Scientist: The target is a chitin-binding protein from Amycolatopsis arida: MKTRMAGLWQAAQRDNRFTMNVYDQALHGADYYLVYITRQGFDPTRQSLRWSDFELVEEVGRTAPANNTRIDVDAGTRTGRHIVYTIWQASHMDQSYYLCSDVTFSGRR

The starting minibinder is: MDLEDFLPELIQGFLSRKEPGTKRYELPDGRKVEVRYFNPSGDPDAWQVIIRVTSPDHPDPDDVVYMYLEDD

Structure prediction before any mutation:
């Protein structure tokens, strides 16, 4: 598949329910996390990625500092290649992180 | 340029071209943006773009942040 998201990764398909583990060495903590996934039907070979292509799928409020924070995510009925995009607002300083990865969803929940 | 509009195209560029590395930008308001594209060892589906946005007066900290997607 030749796409704007072209490339090889070793991860094959993944089930639509999965866990995100956020590693935070400095123990920033979080005011919130917002997990977005691209809408079904977004075609990276025909479109530039825009904010409006993301759909909120999980929201986590304030969390205490921990080196690892696990967030359960349900991608619903999505199939095919998607981008998972997480906004993390650190709690103890004016700093934000945007955590992004490609996935291929099997459609299996 | 609003951060909301800037980041999605930047992310698509990194993910599409598989150009690992680190790039740094400064926004017109002085905020610093650091973008990393990499695959941390031990997790074959951990290719990721991590973007850190910090205030202009904040020193560039030596911290480590990454993310894994794990099967249930």
């Amino acid at each position: 598949m030749k796409t704007r998201m072209a490339g090889l990764w070793q991860a094959a398909q993944r089930d639509n329910r999965f866990t995100m583990n956020v590693y935070d060495q400095a123990l920033h903590g979080a005011d919130y996390y917002l997990v977005y996934i691209t809408r079904q039907g977004f075609d990276p070979t025909r479109q530039s990625l825009r904010w409006s292509d993301f759909e909120l799928v999980e929201e986590v409020g304030r969390t205490a500092p921990a080196n690892n924070t696990r967030i359960d995510v349900d991608a619903g009925t999505r199939t095919g290649r998607h981008i998972v995009y997480t906004i993390w607002q650190a709690s103890h300083m004016d700093q934000s992180y945007y955590l992004c990865s490609d996935v291929t969803f099997s459609g299996r929940r | 340029m609003d951060l909301e509009d800037f980041l999605p195209e930047l992310i698509q560029g990194f993910l599409s071209r598989k150009e690992p590395g680190t790039k740094r930008y400064e926004l017109p308001d002085g905020r610093k943006v650091e973008v990393r594209y990499f695959n941390p060892s031990g997790d074959p589906d951990a290719w990721q773009v991590i973007i850190r946005v910090t205030s202009p007066d904040h020193p560039d900290p030596d911290d480590v942040v990454y993310m894994y997607l794990e099967d249930d």

Where do they meet?

Colleague: Two binder strands pair with target strands around Asn21 and Tyr98, while a binder helix lies against target Leu49, Trp51, Ile83 and Tyr85. All structures and binding outcomes here are computed, not measured.

Scientist: Is a binder with alanine in place of Glu9 and threonine in place of Val64 predicted to bind more strongly?

Colleague: No, it appears comparable, so the parent sequence, our best so far, stays. Position 9 only grazes the target. Thr64 keeps valine's contacts with target Tyr23 and Gln25, adding a hydrogen bond to the latter without evident benefit.

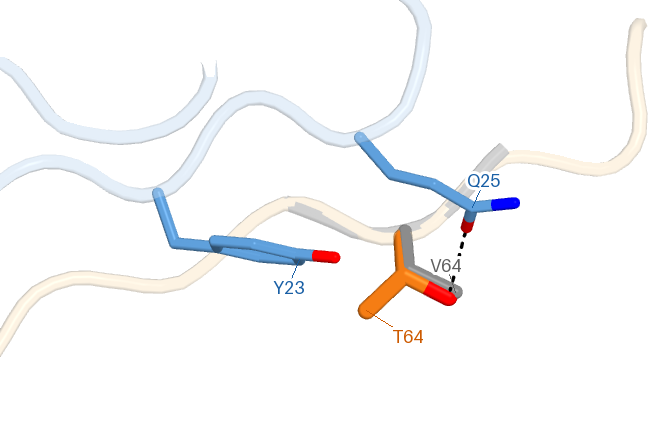
Threonine (orange) in place of Val64 (gray), with target Tyr23 and Gln25 (blue). Throughout, dashed lines are the polar contacts of just the one model drawn; the description keeps to bonds found in a majority of the models.

Scientist: Is alanine in place of Pro8, with glutamate in place of Tyr68, an improvement or a regression?

Colleague: A large predicted improvement, making this the parent sequence. Glu68 hydrogen-bonds to target Asn21, where tyrosine packed. Ala8 loses proline's contact with target Trp51, but binder Asp5 now hydrogen-bonds to that residue's backbone. Removing proline may relax the helix, though either mutation could be responsible.

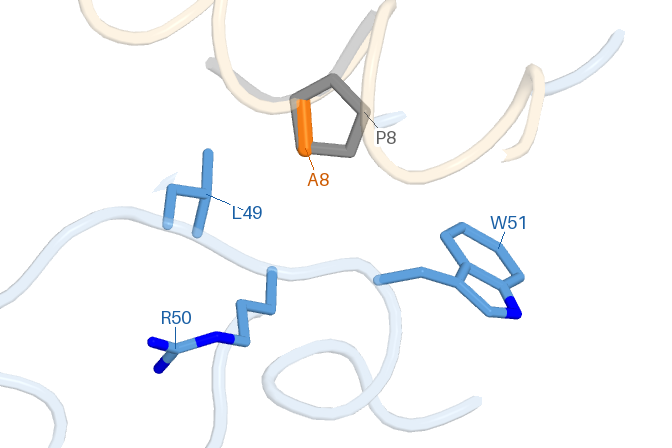
Alanine in place of Pro8, with target Leu49, Arg50 and Trp51.

Scientist: What affinity change is expected from arginine in place of Asp63 and phenylalanine in place of Asp71?

Colleague: A predicted decrease. Arg63 touches target Ala26 but gives up hydrogen bonds to target His28 and Tyr97. Phe71 trades a salt bridge with target Arg14 for packing, apparently a poor exchange.

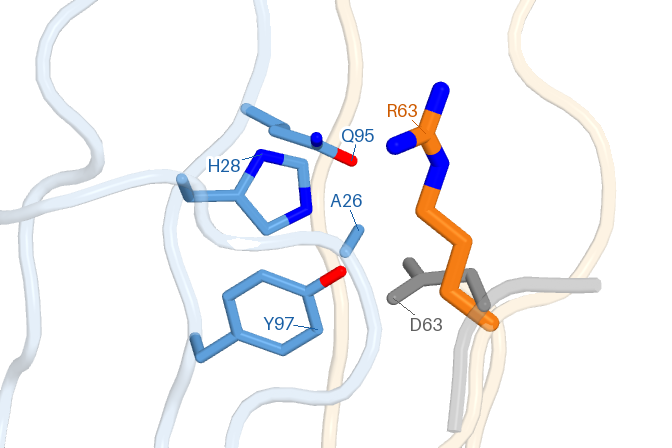
Arginine in place of Asp63, with target Ala26, His28 and Tyr97.

Scientist: What's the outcome of threonine in place of Ile51, aspartate in place of Glu68 and isoleucine in place of Leu69?

Colleague: A large reduction in predicted binding. The shorter Asp68 loses the side-chain hydrogen bond to target Asn21, and Ile69 loses target Met20. Thr51 still meets target Tyr98, but offers less hydrophobic surface.

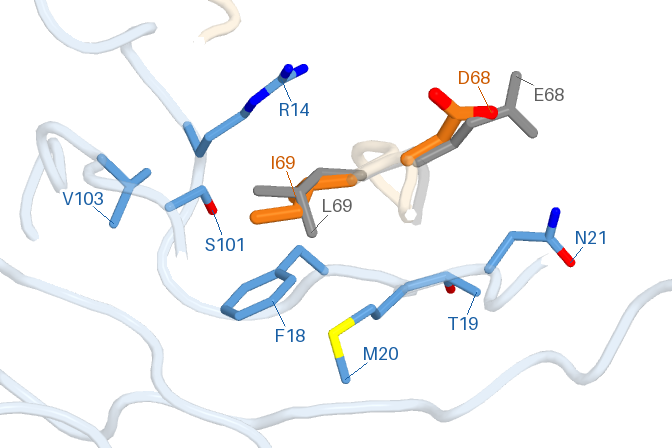
Isoleucine and aspartate in place of Leu69 and Glu68, with target Phe18, Met20 and Asn21.

Scientist: Do leucine in place of Ile11, tryptophan in place of Ile51 and isoleucine in place of Val65 strengthen predicted binding?

Colleague: No, it appears far weaker. Trp51 reaches target Tyr85, which position 11 no longer touches, and binder Ala8 leaves target Leu49 and Arg50. The bulky ring may displace the helix. Ile65 keeps valine's contacts.

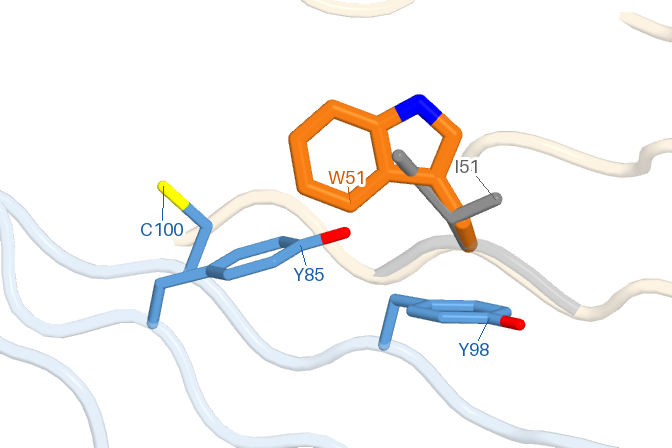
Tryptophan in place of Ile51, with target Tyr85, Tyr98 and Cys100.

Scientist: Are glycine in place of Lys18, alanine in place of His58 and aspartate in place of Met67 an improvement or a regression?

Colleague: A predicted regression. Asp67 puts charge against hydrophobic target Met20 and Leu99, probably better suited to methionine. Ala58 loses a hydrogen bond to target Gln95, while Gly18 gains a backbone bond to target Arg4.

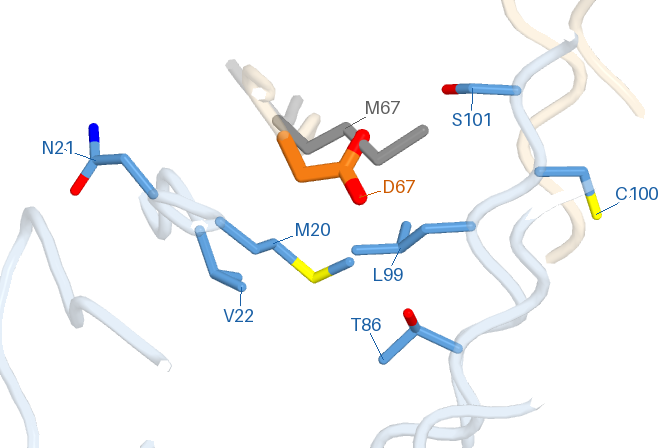
Aspartate in place of Met67, with target Met20, Val22 and Leu99.

Scientist: How should affinity change with asparagine in place of Asp45 and glutamine in place of Glu68?

Colleague: It is expected to fall. Swapping these acids for amides removes position 45's salt bridge to target Arg14 and position 68's side-chain hydrogen bond to target Asn21. Either loss could matter.

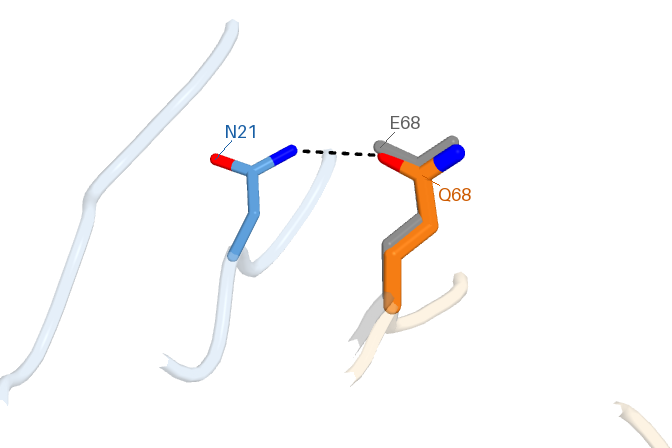
Glutamine in place of Glu68, with target Asn21.

Scientist: What comes of isoleucine in place of Val64 and tyrosine in place of Leu69?

Colleague: No meaningful shift in predicted binding. Ile64 keeps valine's contacts. Tyr69 gains a hydrogen bond to target Ser101, but its backbone bond and binder Asp45's salt bridge to target Arg14 disappear, perhaps cancelling the gain.

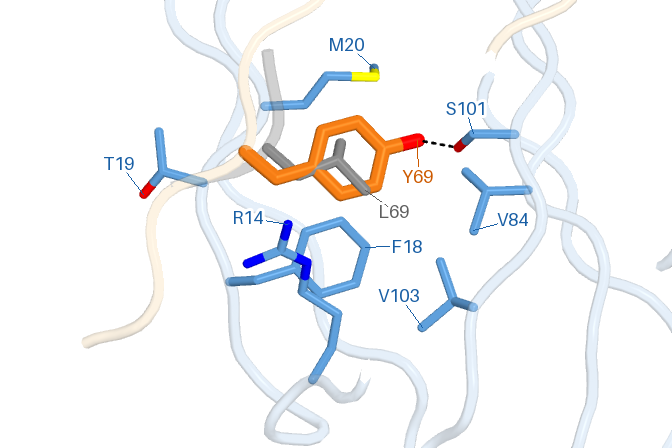
Tyrosine in place of Leu69, with target Arg14, Phe18 and Ser101.

Scientist: Is binding predicted to strengthen with proline in place of Asp62, phenylalanine in place of Tyr66 and tyrosine in place of Glu68?

Colleague: No, it appears weaker. The direct contacts explain little: Phe66 retains target Tyr23, Tyr68 still hydrogen-bonds to target Asn21, and position 62 has no lasting partner. Proline might distort the loop, since binder Val64 loses one hydrogen bond to target Gln25.

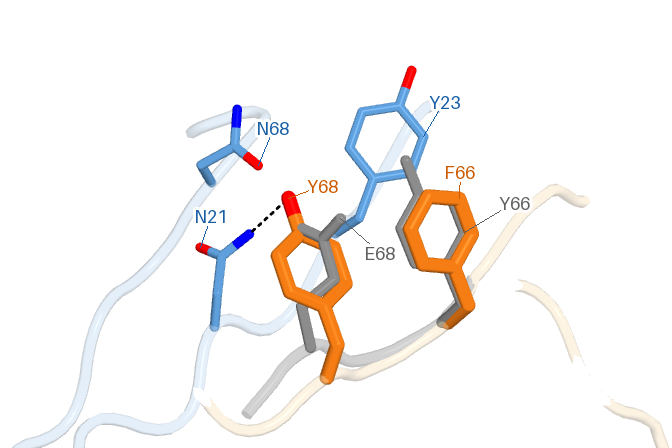
Tyrosine and phenylalanine in place of Glu68 and Tyr66, with target Asn21 and Tyr23.

Scientist: Does lysine in place of Leu15, with alanine in place of Ser16, help or hurt?

Colleague: It hurts predicted binding greatly. Lys15 forms a salt bridge with target Asp102, but its charge may be poorly tolerated beside hydrophobic target Ile83. Both positions lose touch with target Leu8.

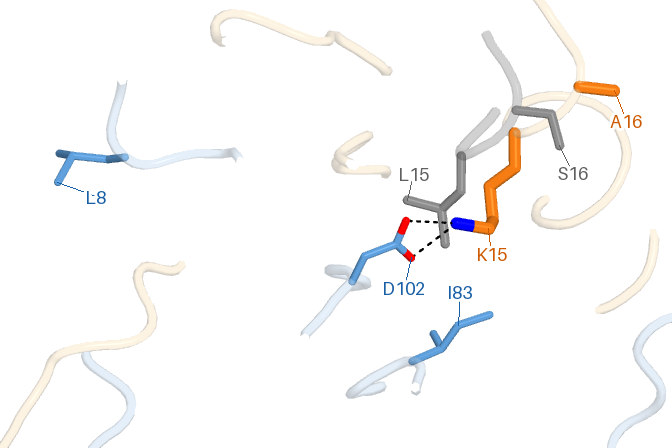
Lysine and alanine in place of Leu15 and Ser16, with target Leu8, Ile83 and Asp102.

Scientist: What affinity change follows methionine in place of Ala8, threonine in place of Val65 and leucine in place of Met67?

Colleague: A computed decrease. Met8 touches more of the target, yet binder Asp5 loses its bond to target Trp51. Thr65 brings a possibly unwelcome hydroxyl against target Trp88 and Tyr97, and Leu67 exchanges target Cys100 and Ser101 for Val22.

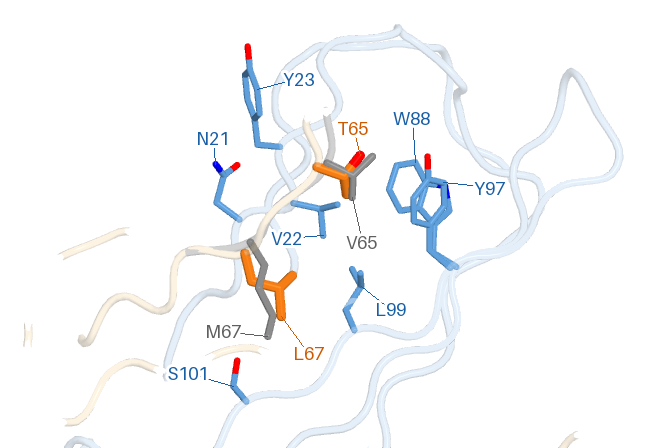
Leucine and threonine in place of Met67 and Val65, with target Trp88, Tyr97 and Leu99.

Scientist: What's the outcome of valine in place of Ile11, glutamate in place of Arg17 and tyrosine in place of Leu69?

Colleague: A predicted improvement, and this design becomes the parent sequence. Val11 retains target Tyr85 and Cys100, position 17 stays off the interface, and Tyr69 again hydrogen-bonds to target Ser101. The earlier Tyr69 design only broke even, so the contacts leave this gain unexplained.

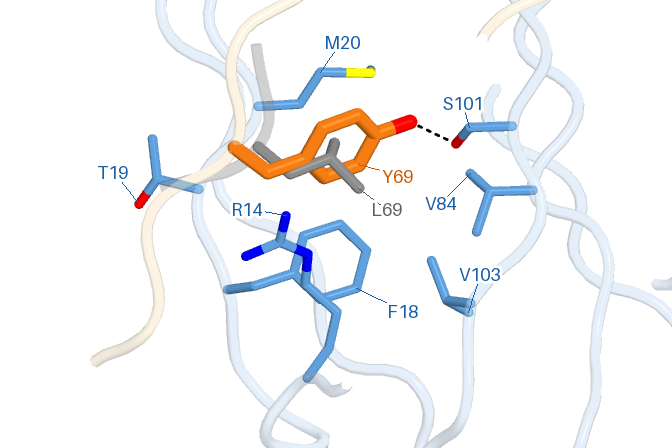
Tyrosine in place of Leu69, with target Phe18, Met20 and Ser101.

Scientist: Do phenylalanine in place of Leu15, tyrosine in place of Gln48 and glutamine in place of Glu70 strengthen predicted binding?

Colleague: No, it appears weaker. Phe15 adds target Cys100 and Tyr48 reaches target Ser101, but Gln70 loses the salt bridge to target Arg70, which may outweigh the added packing.

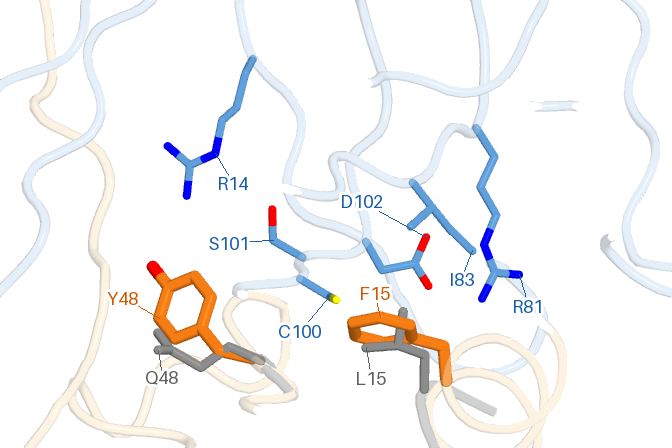
Phenylalanine and tyrosine in place of Leu15 and Gln48, with target Ile83, Cys100 and Ser101.

Scientist: Are phenylalanine in place of Leu15, alanine in place of Ser16 and aspartate in place of Met67 an improvement or a regression?

Colleague: A predicted regression. Phe15 again adds target Cys100, while Ala16 loosens contact with target Arg4. Asp67 plausibly pays for shedding water beside target Met20 and Leu99, and binder Glu68 loses its side-chain bond to target Asn21.

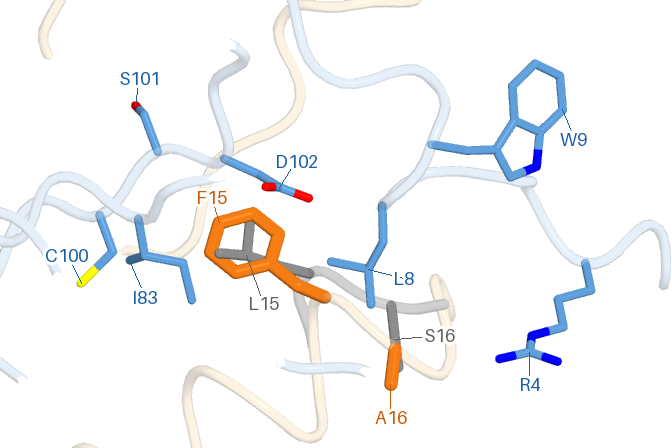
Phenylalanine and alanine in place of Leu15 and Ser16, with target Arg4, Ile83 and Cys100.

Scientist: What is expected from threonine in place of Val65 and alanine in place of Glu70?

Colleague: Lower predicted affinity. Ala70 keeps its backbone pairing but cannot form the salt bridge to target Arg70. Thr65 still meets target Trp88 and Tyr97, rings that probably prefer nonpolar valine.

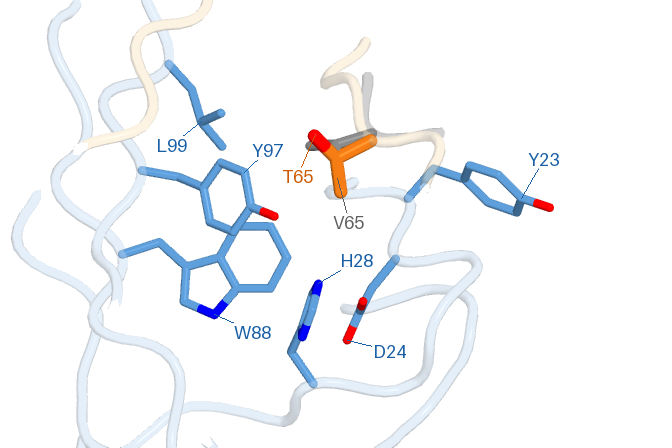
Threonine in place of Val65, with target Trp88 and Tyr97.

Scientist: What comes of asparagine in place of Ala8, alanine in place of Gly13 and glutamate in place of Ile51?

Colleague: A large reduction in modelled binding. Glu51 sets a charge against target Tyr98, likely a poor substitute for hydrophobic packing. Asn8 loses target Arg50 and only brushes target Leu49, while position 13 stays clear of the interface.

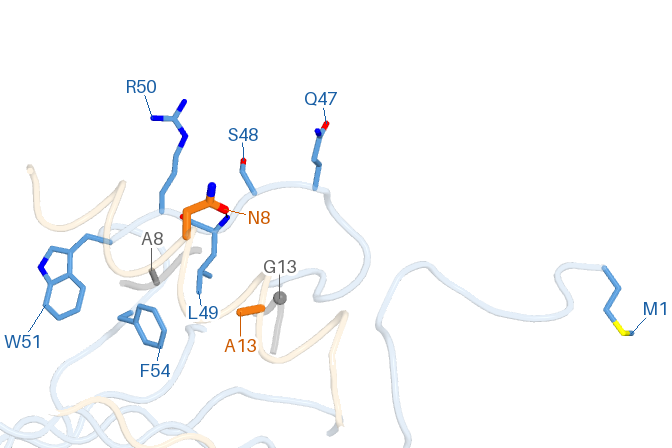
Asparagine and alanine in place of Ala8 and Gly13, with target Leu49, Arg50 and Trp51.

Scientist: Is binding predicted to strengthen with tyrosine in place of Leu15, tryptophan in place of Val49 and glutamine in place of Tyr69?

Colleague: No, it appears far weaker. Gln69 loses target Phe18, Met20 and Ser101, Tyr15 shifts from target Asp102 toward target Pro44, and Trp49 merely keeps its backbone pairing. The added bulk may unseat the helix, which loses target Trp51.

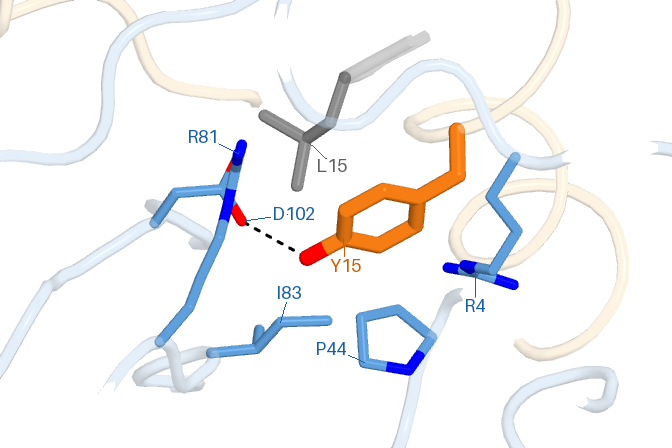
Tyrosine in place of Leu15, with the old binder overlaid on the new pose, beside target Pro44, Ile83 and Asp102.

Scientist: Which design is best overall?

Colleague: The one carrying Ala8, Val11, Glu17, Glu68 and Tyr69, confidently modelled and predicted to bind far better than the start: MDLEDFLAELVQGFLSEKEPGTKRYELPDGRKVEVRYFNPSGDPDAWQVIIRVTSPDHPDPDDVVYMEYEDD

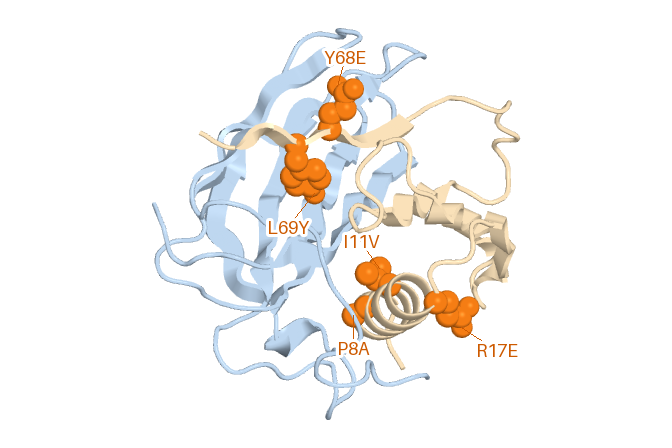
The final complex, with the target pale blue, the binder pale orange and mutated side chains as orange spheres.

Scientist: So what does this target want?

Colleague: The predictions favor two paired strands with nonpolar side chains: binder Ile51 against target Tyr98, Val65 against target Trp88, Met67 against target Leu99, and tyrosine or leucine at 69 against target Phe18. On the helix, they favor small Ala8, valine or isoleucine at 11, and Leu15 beside target Ile83.

Binder acids supply polar contacts: Asp63 to target His28, Glu68 to target Asn21, Glu70 to target Arg70 and Asp71 to target Arg14. Because mutations came in groups, each preference is an inference, but the predictions disfavor removing those acids, placing charge at binder positions 15, 51 or 67, and putting large aromatics at 15, 49 or 51.